How does an antibody grip a surface that is both greasy and acidic? This site on the YmaF-like protein from Fonticella tunisiensis mixes aromatic and aliphatic side chains, which favor burial, with carboxylates, which are costly to take out of water. Every structure and binding outcome here is computed rather than measured.

Target sequence: MICGHTHYYEGITSCEHGHVHGFAGFTSYAPDTPGHVHYIRGVTTYNNGHVHEYCFYTCPAVPLPGGGHTHLIKGKTAYAAGHIHRMKVYSSDEIM

Starting antibody Fv: VH: EVQLQESGPGLAKPSQTLSLTCSVTGSSVTDETWNWIRKFPGNKLEYMGYINPIGTTIYNPSLKSQISITRDTSKNHYYLQLNSVTTEDTATYYCARRELQKYYFDVWGTGTTVTVSS VL: DIVLTQSPASLPVSLGQRATISCRASKSSNDDDRYVVHWYQQKPGQPPKPLIYLNSKLASGVPARFSGSGSGTDFTLNIHPVEEEDAATYYCQHFSKSMRTFGGGTKLEIK

Folding the sequences together gives this model.
Amino acid sequence: MICGHTHYYEGITSCEHGHVHGFAGFTSYAPDTPGHVHYIRGVTTYNNGHVHEYCFYTCPAVPLPGGGHTHLIKGKTAYAAGHIHRMKVYSSDEIM
Amino acid sequence: EVQLQESGPGLAKPSQTLSLTCSVTGSSVTDETWNWIRKFPGNKLEYMGYINPIGTTIYNPSLKSQISITRDTSKNHYYLQLNSVTTEDTATYYCARRELQKYYFDVWGTGTTVTVSS
Amino acid sequence: DIVLTQSPASLPVSLGQRATISCRASKSSNDDDRYVVHWYQQKPGQPPKPLIYLNSKLASGVPARFSGSGSGTDFTLNIHPVEEEDAATYYCQHFSKSMRTFGGGTKLEIK
Repeated sequence: MICGHTHYYEGITSCEHGHVHGFAGFTSYAPDTPGHVHYIRGVTTYNNGHVHEYCFYTCPAVPLPGGGHTHLIKGKTAYAAGHIHRMKVYSSDEIM
Repeated sequence: EVQLQESGPGLAKPSQTLSLTCSVTGSSVTDETWNWIRKFPGNKLEYMGYINPIGTTIYNPSLKSQISITRDTSKNHYYLQLNSVTTEDTATYYCARRELQKYYFDVWGTGTTVTVSS
Repeated sequence: DIVLTQSPASLPVSLGQRATISCRASKSSNDDDRYVVHWYQQKPGQPPKPLIYLNSKLASGVPARFSGSGSGTDFTLNIHPVEEEDAATYYCQHFSKSMRTFGGGTKLEIK
């Protein structure tokens, strides 16, 4: 039985209002069908007196040289403390 | 081809600040995530922290009060500074690059040994 | 913080046999139950070399006699058949949302 796969991701947000936040987590599970996506959901690290929540879909799978695939993770955090941050990283290879 | 080489003092005294340099060739210090790892006597490894392409750092919480990682883009170096060292900081120090999608450390320096003793 | 416990600390093995190295992650109060490990080999006088990444994938140039498995908090590196050049210290390494931790190492010795 195929249960799908997930990806690890980590990064640092764009610099907004003089600061950044860290983020990391695992995507949702999804089957490895052509053009599939995952969603991510989490909370950034605490910095400058606050955190940001985030929830959005990855870009579609991108094949890697030598096999496997990655996803571009590009999106915005939720508003907190009057602003948002942008997130942009590539995920790990698939994790079964 | 990316190559890394550590350099440091070899010997330090307790309470001093330890400063190490990683010289990078074949890539820019602004293009990758650059890490510090150390190996203690007895062969235990400890992850210390990184500096990313925009100059932002992440540190092992156990070291956060002592550690600083910086870079010099004109020399293409990055640095480790460890304040208030003790004999427990005696180790071989490595710089390493994290591979982008596989998240393992693919390129390492040869290591530099620092002994902290009175 | 997450602690990785490797066992055994020392592993004498005859040529051609199977070596099995275990890595167990301590479960913290974190809600992330998905642990991912890499495995490294280190020979004296050399830096560590990646072997297995993301639990079970072979790093570039690593022979197929190395394999990794496991999920949750329990992970295993297998070497079969063991060859002379496999005498080394082996480390598991995990990463969590904010940090990376190495296991204590396993020294594989050829009998």

Numbering runs sequentially along each chain, without an antibody numbering scheme. Each trial edits the current lead, initially the starting design, and is compared with it.

## Trial 1

What does light-chain Tyr53His do?

Prediction: Affinity is expected to stay about the same. This framework tyrosine rests against target Asp93 and hydrogen-bonds to it, whereas histidine finds no lasting partner. Those contacts appear dispensable, or offset by shifts elsewhere. The edit is not kept.

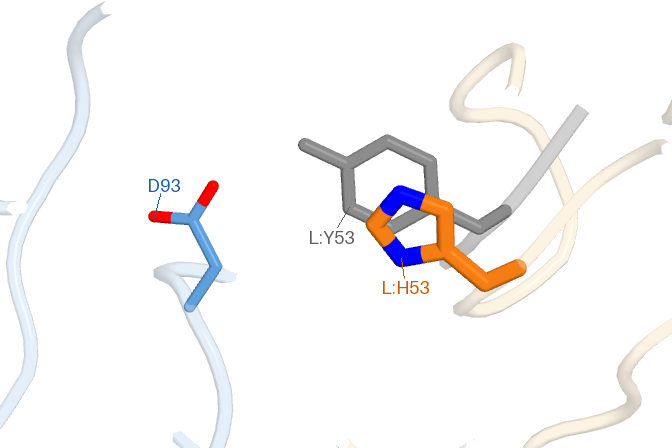
Light-chain Tyr53His beside target Asp93, with the old side chain gray, the new one orange and the target blue. The close-ups each come from a single predicted structure, whose polar contacts are dashed; a bond that most other predictions lack is treated as absent in the text.

## Trial 2

How does heavy-chain Tyr103Ser + light-chain Arg34Gln fare?

Prediction: The modelled interaction gets weaker. Tyrosine in CDR-H3 lies against target Tyr8, Glu10 and Ser92 and hydrogen-bonds to the target backbone; serine only grazes Tyr8. Glutamine in CDR-L1 retains arginine's partners, target Phe26 and Tyr29. Losing the ring is the likelier cause, though the edits are not tested separately. Both are dropped.

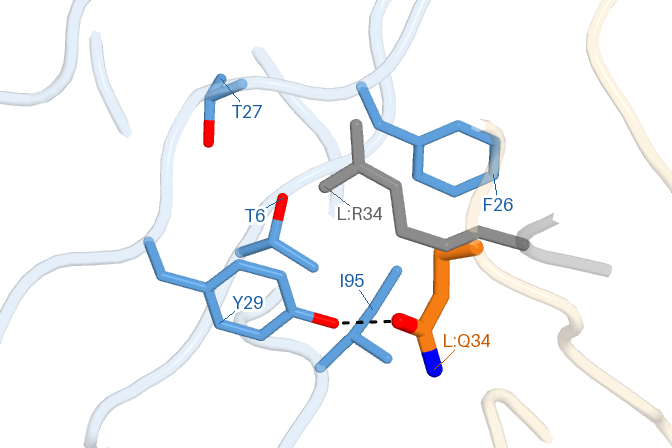
Light-chain Arg34Gln near target Phe26 and Tyr29.

## Trial 3

What follows from light-chain Lys57Val?

Prediction: Predicted affinity is far lower, so lysine stays. From CDR-L2 it touches target Asp93 and holds Glu94 through a salt bridge and a hydrogen bond to its backbone. Short, uncharged valine can form neither bond. That explanation is an inference, since the variant cannot be placed reliably on the target.

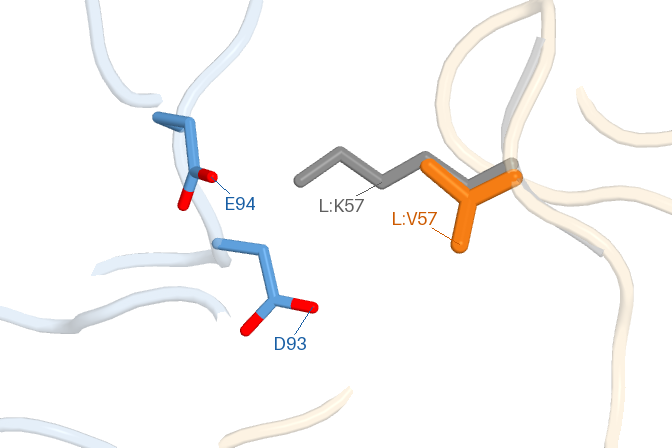
Light-chain Lys57Val, laid onto the earlier design's pose, beside target Asp93 and Glu94.

## Trial 4

Does light-chain Phe95Met alter binding?

Prediction: The modelled interaction holds roughly steady. In CDR-L3, phenylalanine meets target Tyr8, while flexible methionine leans on Glu10 instead. Light-chain Leu54 picks up contact with target Tyr8, perhaps compensating. The current lead stands.

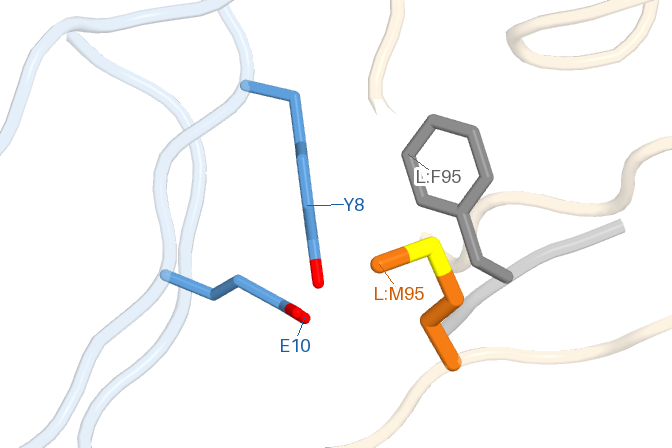
Light-chain Phe95Met with target Tyr8 and Glu10.

## Trial 5

What comes of the extra carbon in light-chain Val36Ile?

Prediction: Little change in affinity is expected. This CDR-L1 position keeps target Phe26 and now also reaches target Tyr8 and Ile95, while light-chain Arg34 leaves target Tyr29. The wider hydrophobic contact brings no clear benefit, and valine stays.

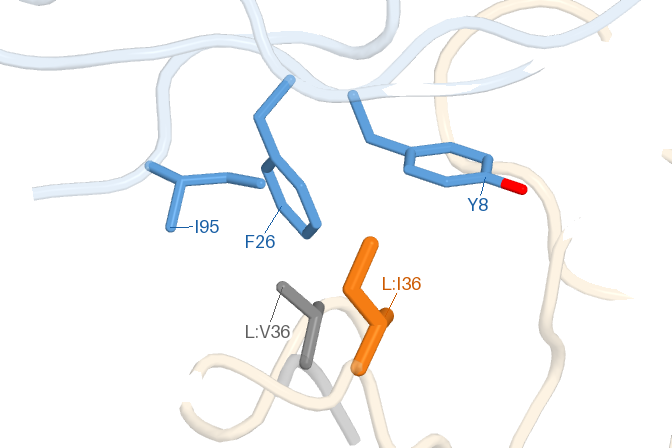
Light-chain Val36Ile among target Tyr8, Phe26 and Ile95.

## Trial 6

What is the effect of heavy-chain Tyr50Arg + Arg98Phe?

Prediction: The pair is predicted to weaken binding and is discarded. Phenylalanine in CDR-H3 loses the salt bridge to target Glu10. The new CDR-H2 arginine, like the tyrosine it replaces, only brushes that glutamate. Net charge is conserved, suggesting that the placement of the charge matters.

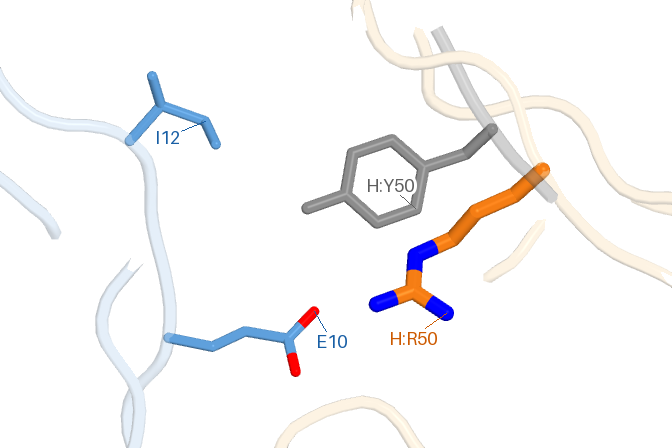
Heavy-chain Tyr50Arg near target Glu10 and Ile12.

## Trial 7

Does the altered branching of heavy-chain Ile58Leu matter?

Prediction: Predicted affinity is about the same. Isoleucine in CDR-H2 sits against target Ile12, and leucine loses that contact. A new hydrogen bond from light-chain Lys97 to the backbone of target Val43 may balance the loss. Isoleucine is retained.

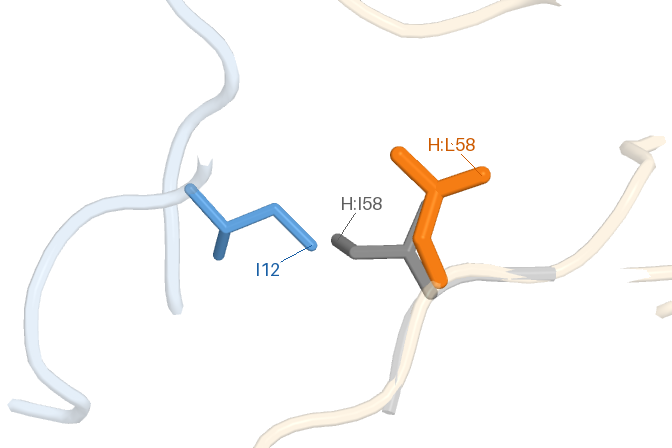
Heavy-chain Ile58Leu beside target Ile12, with the old binder laid onto the new pose.

## Trial 8

What happens with light-chain Leu54Gly?

Prediction: The edit is expected to reduce affinity. Leucine in CDR-L2 nestles against target Ser92, Asp93 and Ile95, and glycine has no side chain to cover this loop. An added hydrogen bond between light-chain Ser98 and target Glu10 apparently cannot make up for it. Leucine stays.

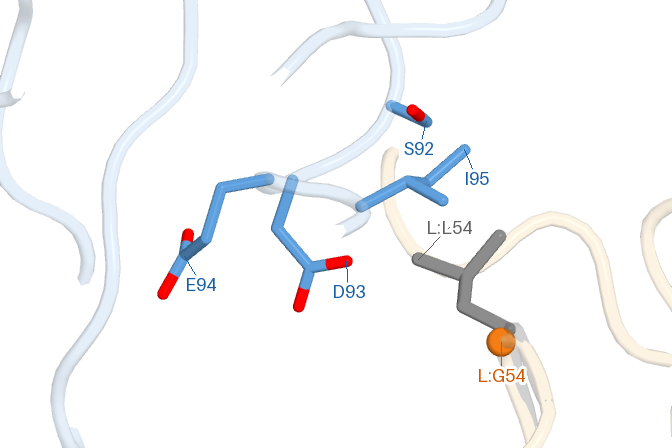
Light-chain Leu54Gly with target Ser92, Asp93, Glu94 and Ile95.

## Trial 9

How does heavy-chain Lys102Tyr + light-chain Tyr53Ser compare with the current lead?

Prediction: Predicted affinity is lower, and neither edit is kept. The new CDR-H3 tyrosine touches target Asp93, where lysine had no stable partner, but serine gives up the framework's packing and hydrogen bond to that aspartate. Histidine shed those contacts harmlessly in trial 1, so serine's small size or the loss of positive charge near an acidic loop may be responsible.

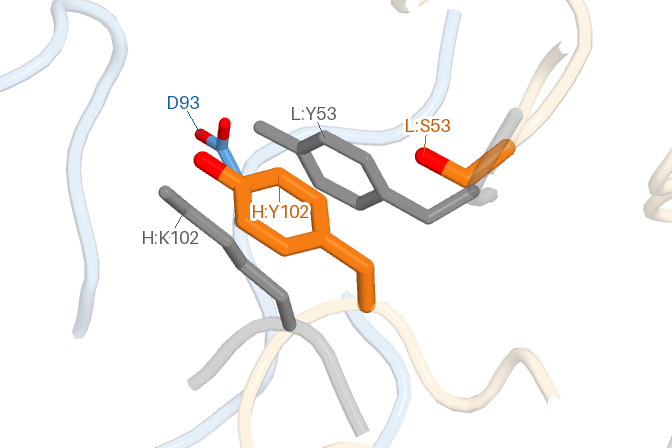
Heavy-chain Lys102Tyr + light-chain Tyr53Ser around target Asp93.

## Trial 10

What results from heavy-chain Tyr50Ser + Tyr103Ile?

Prediction: The modelled interaction is about as strong as before. Serine forfeits only glancing contacts. Isoleucine loses tyrosine's hydrogen bonds to the backbone of target Glu10 and Tyr90 but still covers Tyr8 and Ser92. Alongside trial 2, this hints that hydrophobic bulk matters more here than those bonds. The current lead is unchanged.

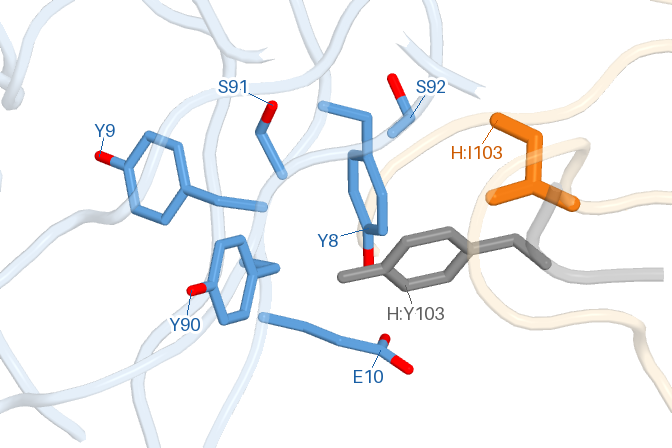
Heavy-chain Tyr103Ile among target Tyr8, Glu10, Tyr90 and Ser92.

## Trial 11

What does heavy-chain Thr56Asn change?

Prediction: The edit is expected to enhance affinity, and it enters the current lead. An amide replaces a branched alcohol in CDR-H2, yet both lie against target Ile12 and Val20, and no new hydrogen bond appears. The contacts do not explain the gain.

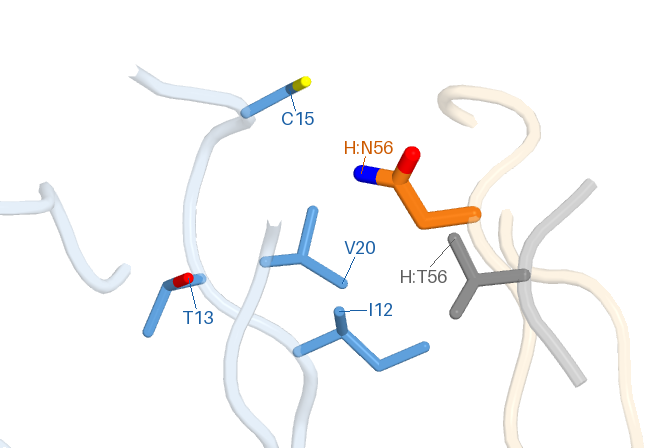
Heavy-chain Thr56Asn near target Ile12 and Val20.

## Trial 12

How does the site respond to heavy-chain Ile58Trp?

Prediction: Computed affinity hardly moves. The large indole only skims target Ile12, where isoleucine made steady contact. Together with trial 7, this suggests a tolerant position that contributes little. Tryptophan is not adopted.

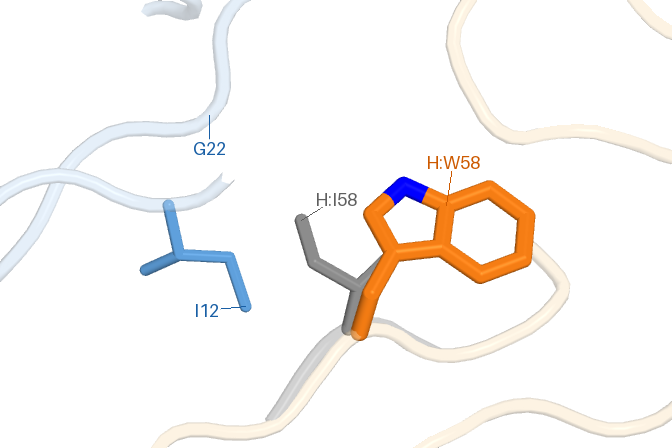
Heavy-chain Ile58Trp with target Ile12 and Gly22.

## Trial 13

What does heavy-chain Gln101His + Lys102Arg do in CDR-H3?

Prediction: The modelled interaction gets stronger, and both edits carry forward. Histidine preserves glutamine's packing against target Leu64 and Thr70 and its backbone hydrogen bond with Asp93, while adding contact with Tyr90 and a hydrogen bond to Thr70. Arginine, unlike lysine, hydrogen-bonds to the backbone of target Pro65. A polar ring and a longer donor plausibly suit this mixed patch, but neither can be credited alone.

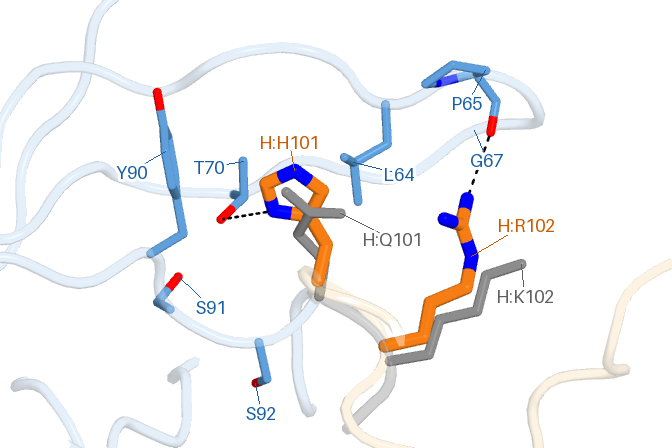
Heavy-chain Gln101His + Lys102Arg near target Leu64, Pro65, Thr70 and Tyr90.

## Trial 14

How does light-chain Phe95Ile fare?

Prediction: It is predicted to strengthen binding and joins the current lead. Both side chains meet target Tyr8. Light-chain Val36 now touches that ring too, and light-chain Arg34 trades a hydrogen bond to target Tyr29 for one to the Thr27 backbone. Since methionine made little difference on an earlier lead, a compact, branched shape may be what helps neighboring residues settle.

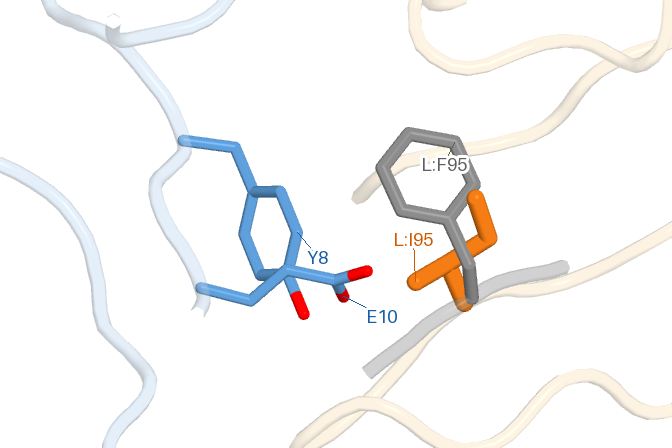
Light-chain Phe95Ile beside target Tyr8 and Glu10.

## Trial 15

What is the consequence of light-chain Arg100Tyr?

Prediction: The modelled interaction gets much weaker, so arginine stays. In CDR-L3 it forms a salt bridge with target Glu10. Tyrosine still touches and hydrogen-bonds to the glutamate, which suggests that a neutral donor is a poor substitute for positive charge.

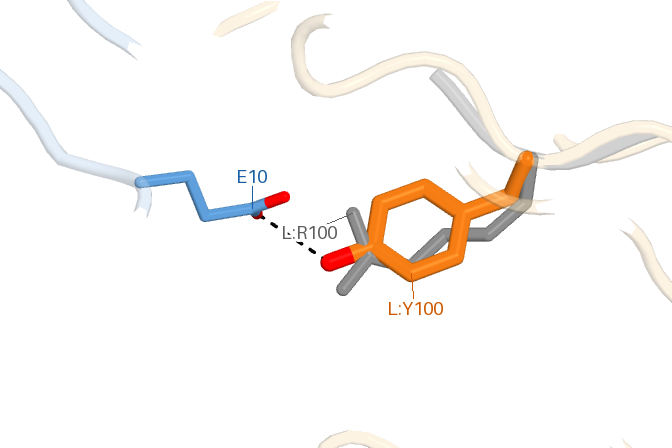
Light-chain Arg100Tyr at target Glu10.

## Trial 16

What happens when heavy-chain Tyr103Lys introduces a charge?

Prediction: Predicted affinity is lower. Lysine keeps contact with target Ser92 and the hydrogen bond to the Tyr90 backbone, but no longer covers Tyr8, Glu10 or Ser91, and forms no salt bridge. Broad hydrophobic contact again seems to be what this position needs. Tyrosine remains.

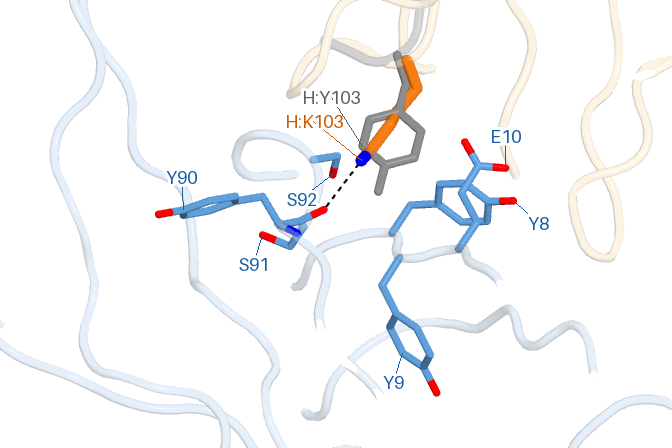
Heavy-chain Tyr103Lys among target Tyr8, Glu10, Tyr90, Ser91 and Ser92.

## Trial 17

How does heavy-chain Arg98Trp affect binding?

Prediction: It is expected to reduce affinity sharply and is dropped. The salt bridge to target Glu10 gives way to a marginal touch, and heavy-chain His101 loses its hydrogen bond to target Thr70. As in trial 6, the missing charge is a likely cause, perhaps compounded by the indole's bulk.

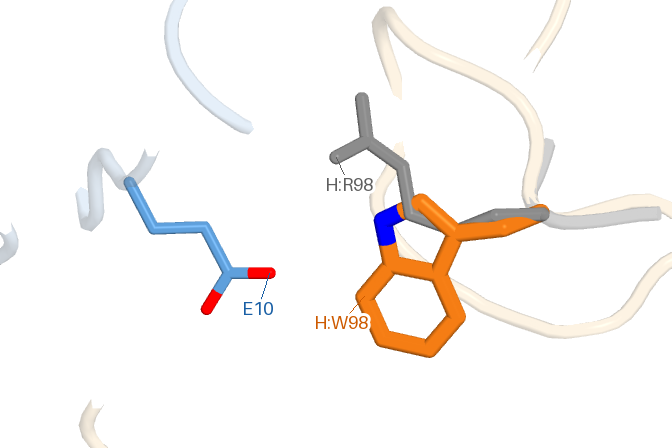
Heavy-chain Arg98Trp at target Glu10.

## What this target wants

The best design combines heavy-chain Thr56Asn + Gln101His + Lys102Arg with light-chain Phe95Ile, and its predicted affinity is far higher than that of the starting design.

Final sequence: VH: EVQLQESGPGLAKPSQTLSLTCSVTGSSVTDETWNWIRKFPGNKLEYMGYINPIGNTIYNPSLKSQISITRDTSKNHYYLQLNSVTTEDTATYYCARRELHRYYFDVWGTGTTVTVSS VL: DIVLTQSPASLPVSLGQRATISCRASKSSNDDDRYVVHWYQQKPGQPPKPLIYLNSKLASGVPARFSGSGSGTDFTLNIHPVEEEDAATYYCQHISKSMRTFGGGTKLEIK

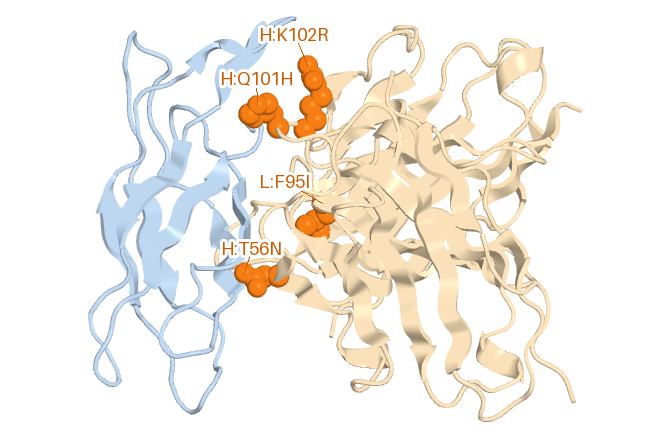
The final complex, with the target pale blue, the binder pale orange and side chains that differ from the start as orange spheres.

The predictions favor well-placed positive charges: heavy-chain Arg98 and light-chain Arg100 at target Glu10, and light-chain Lys57 beside target Glu94, although that lysine ends with packing and a backbone hydrogen bond instead of a salt bridge. Around these, they favor hydrophobic cover, with tyrosine or possibly isoleucine at heavy-chain 103, branched isoleucine at light-chain 95 against target Tyr8, and leucine at light-chain 54 over the acidic loop.

Heavy-chain His101 and Arg102 are favored as a pair that adds packing and hydrogen bonds, and heavy-chain Asn56 for reasons that remain unclear. Heavy-chain 58 appears permissive. The predictions argue against swapping the salt-bridging residues for neutral ones, stripping away the hydrophobic cover, or putting lysine at heavy-chain 103 simply because the site is acidic.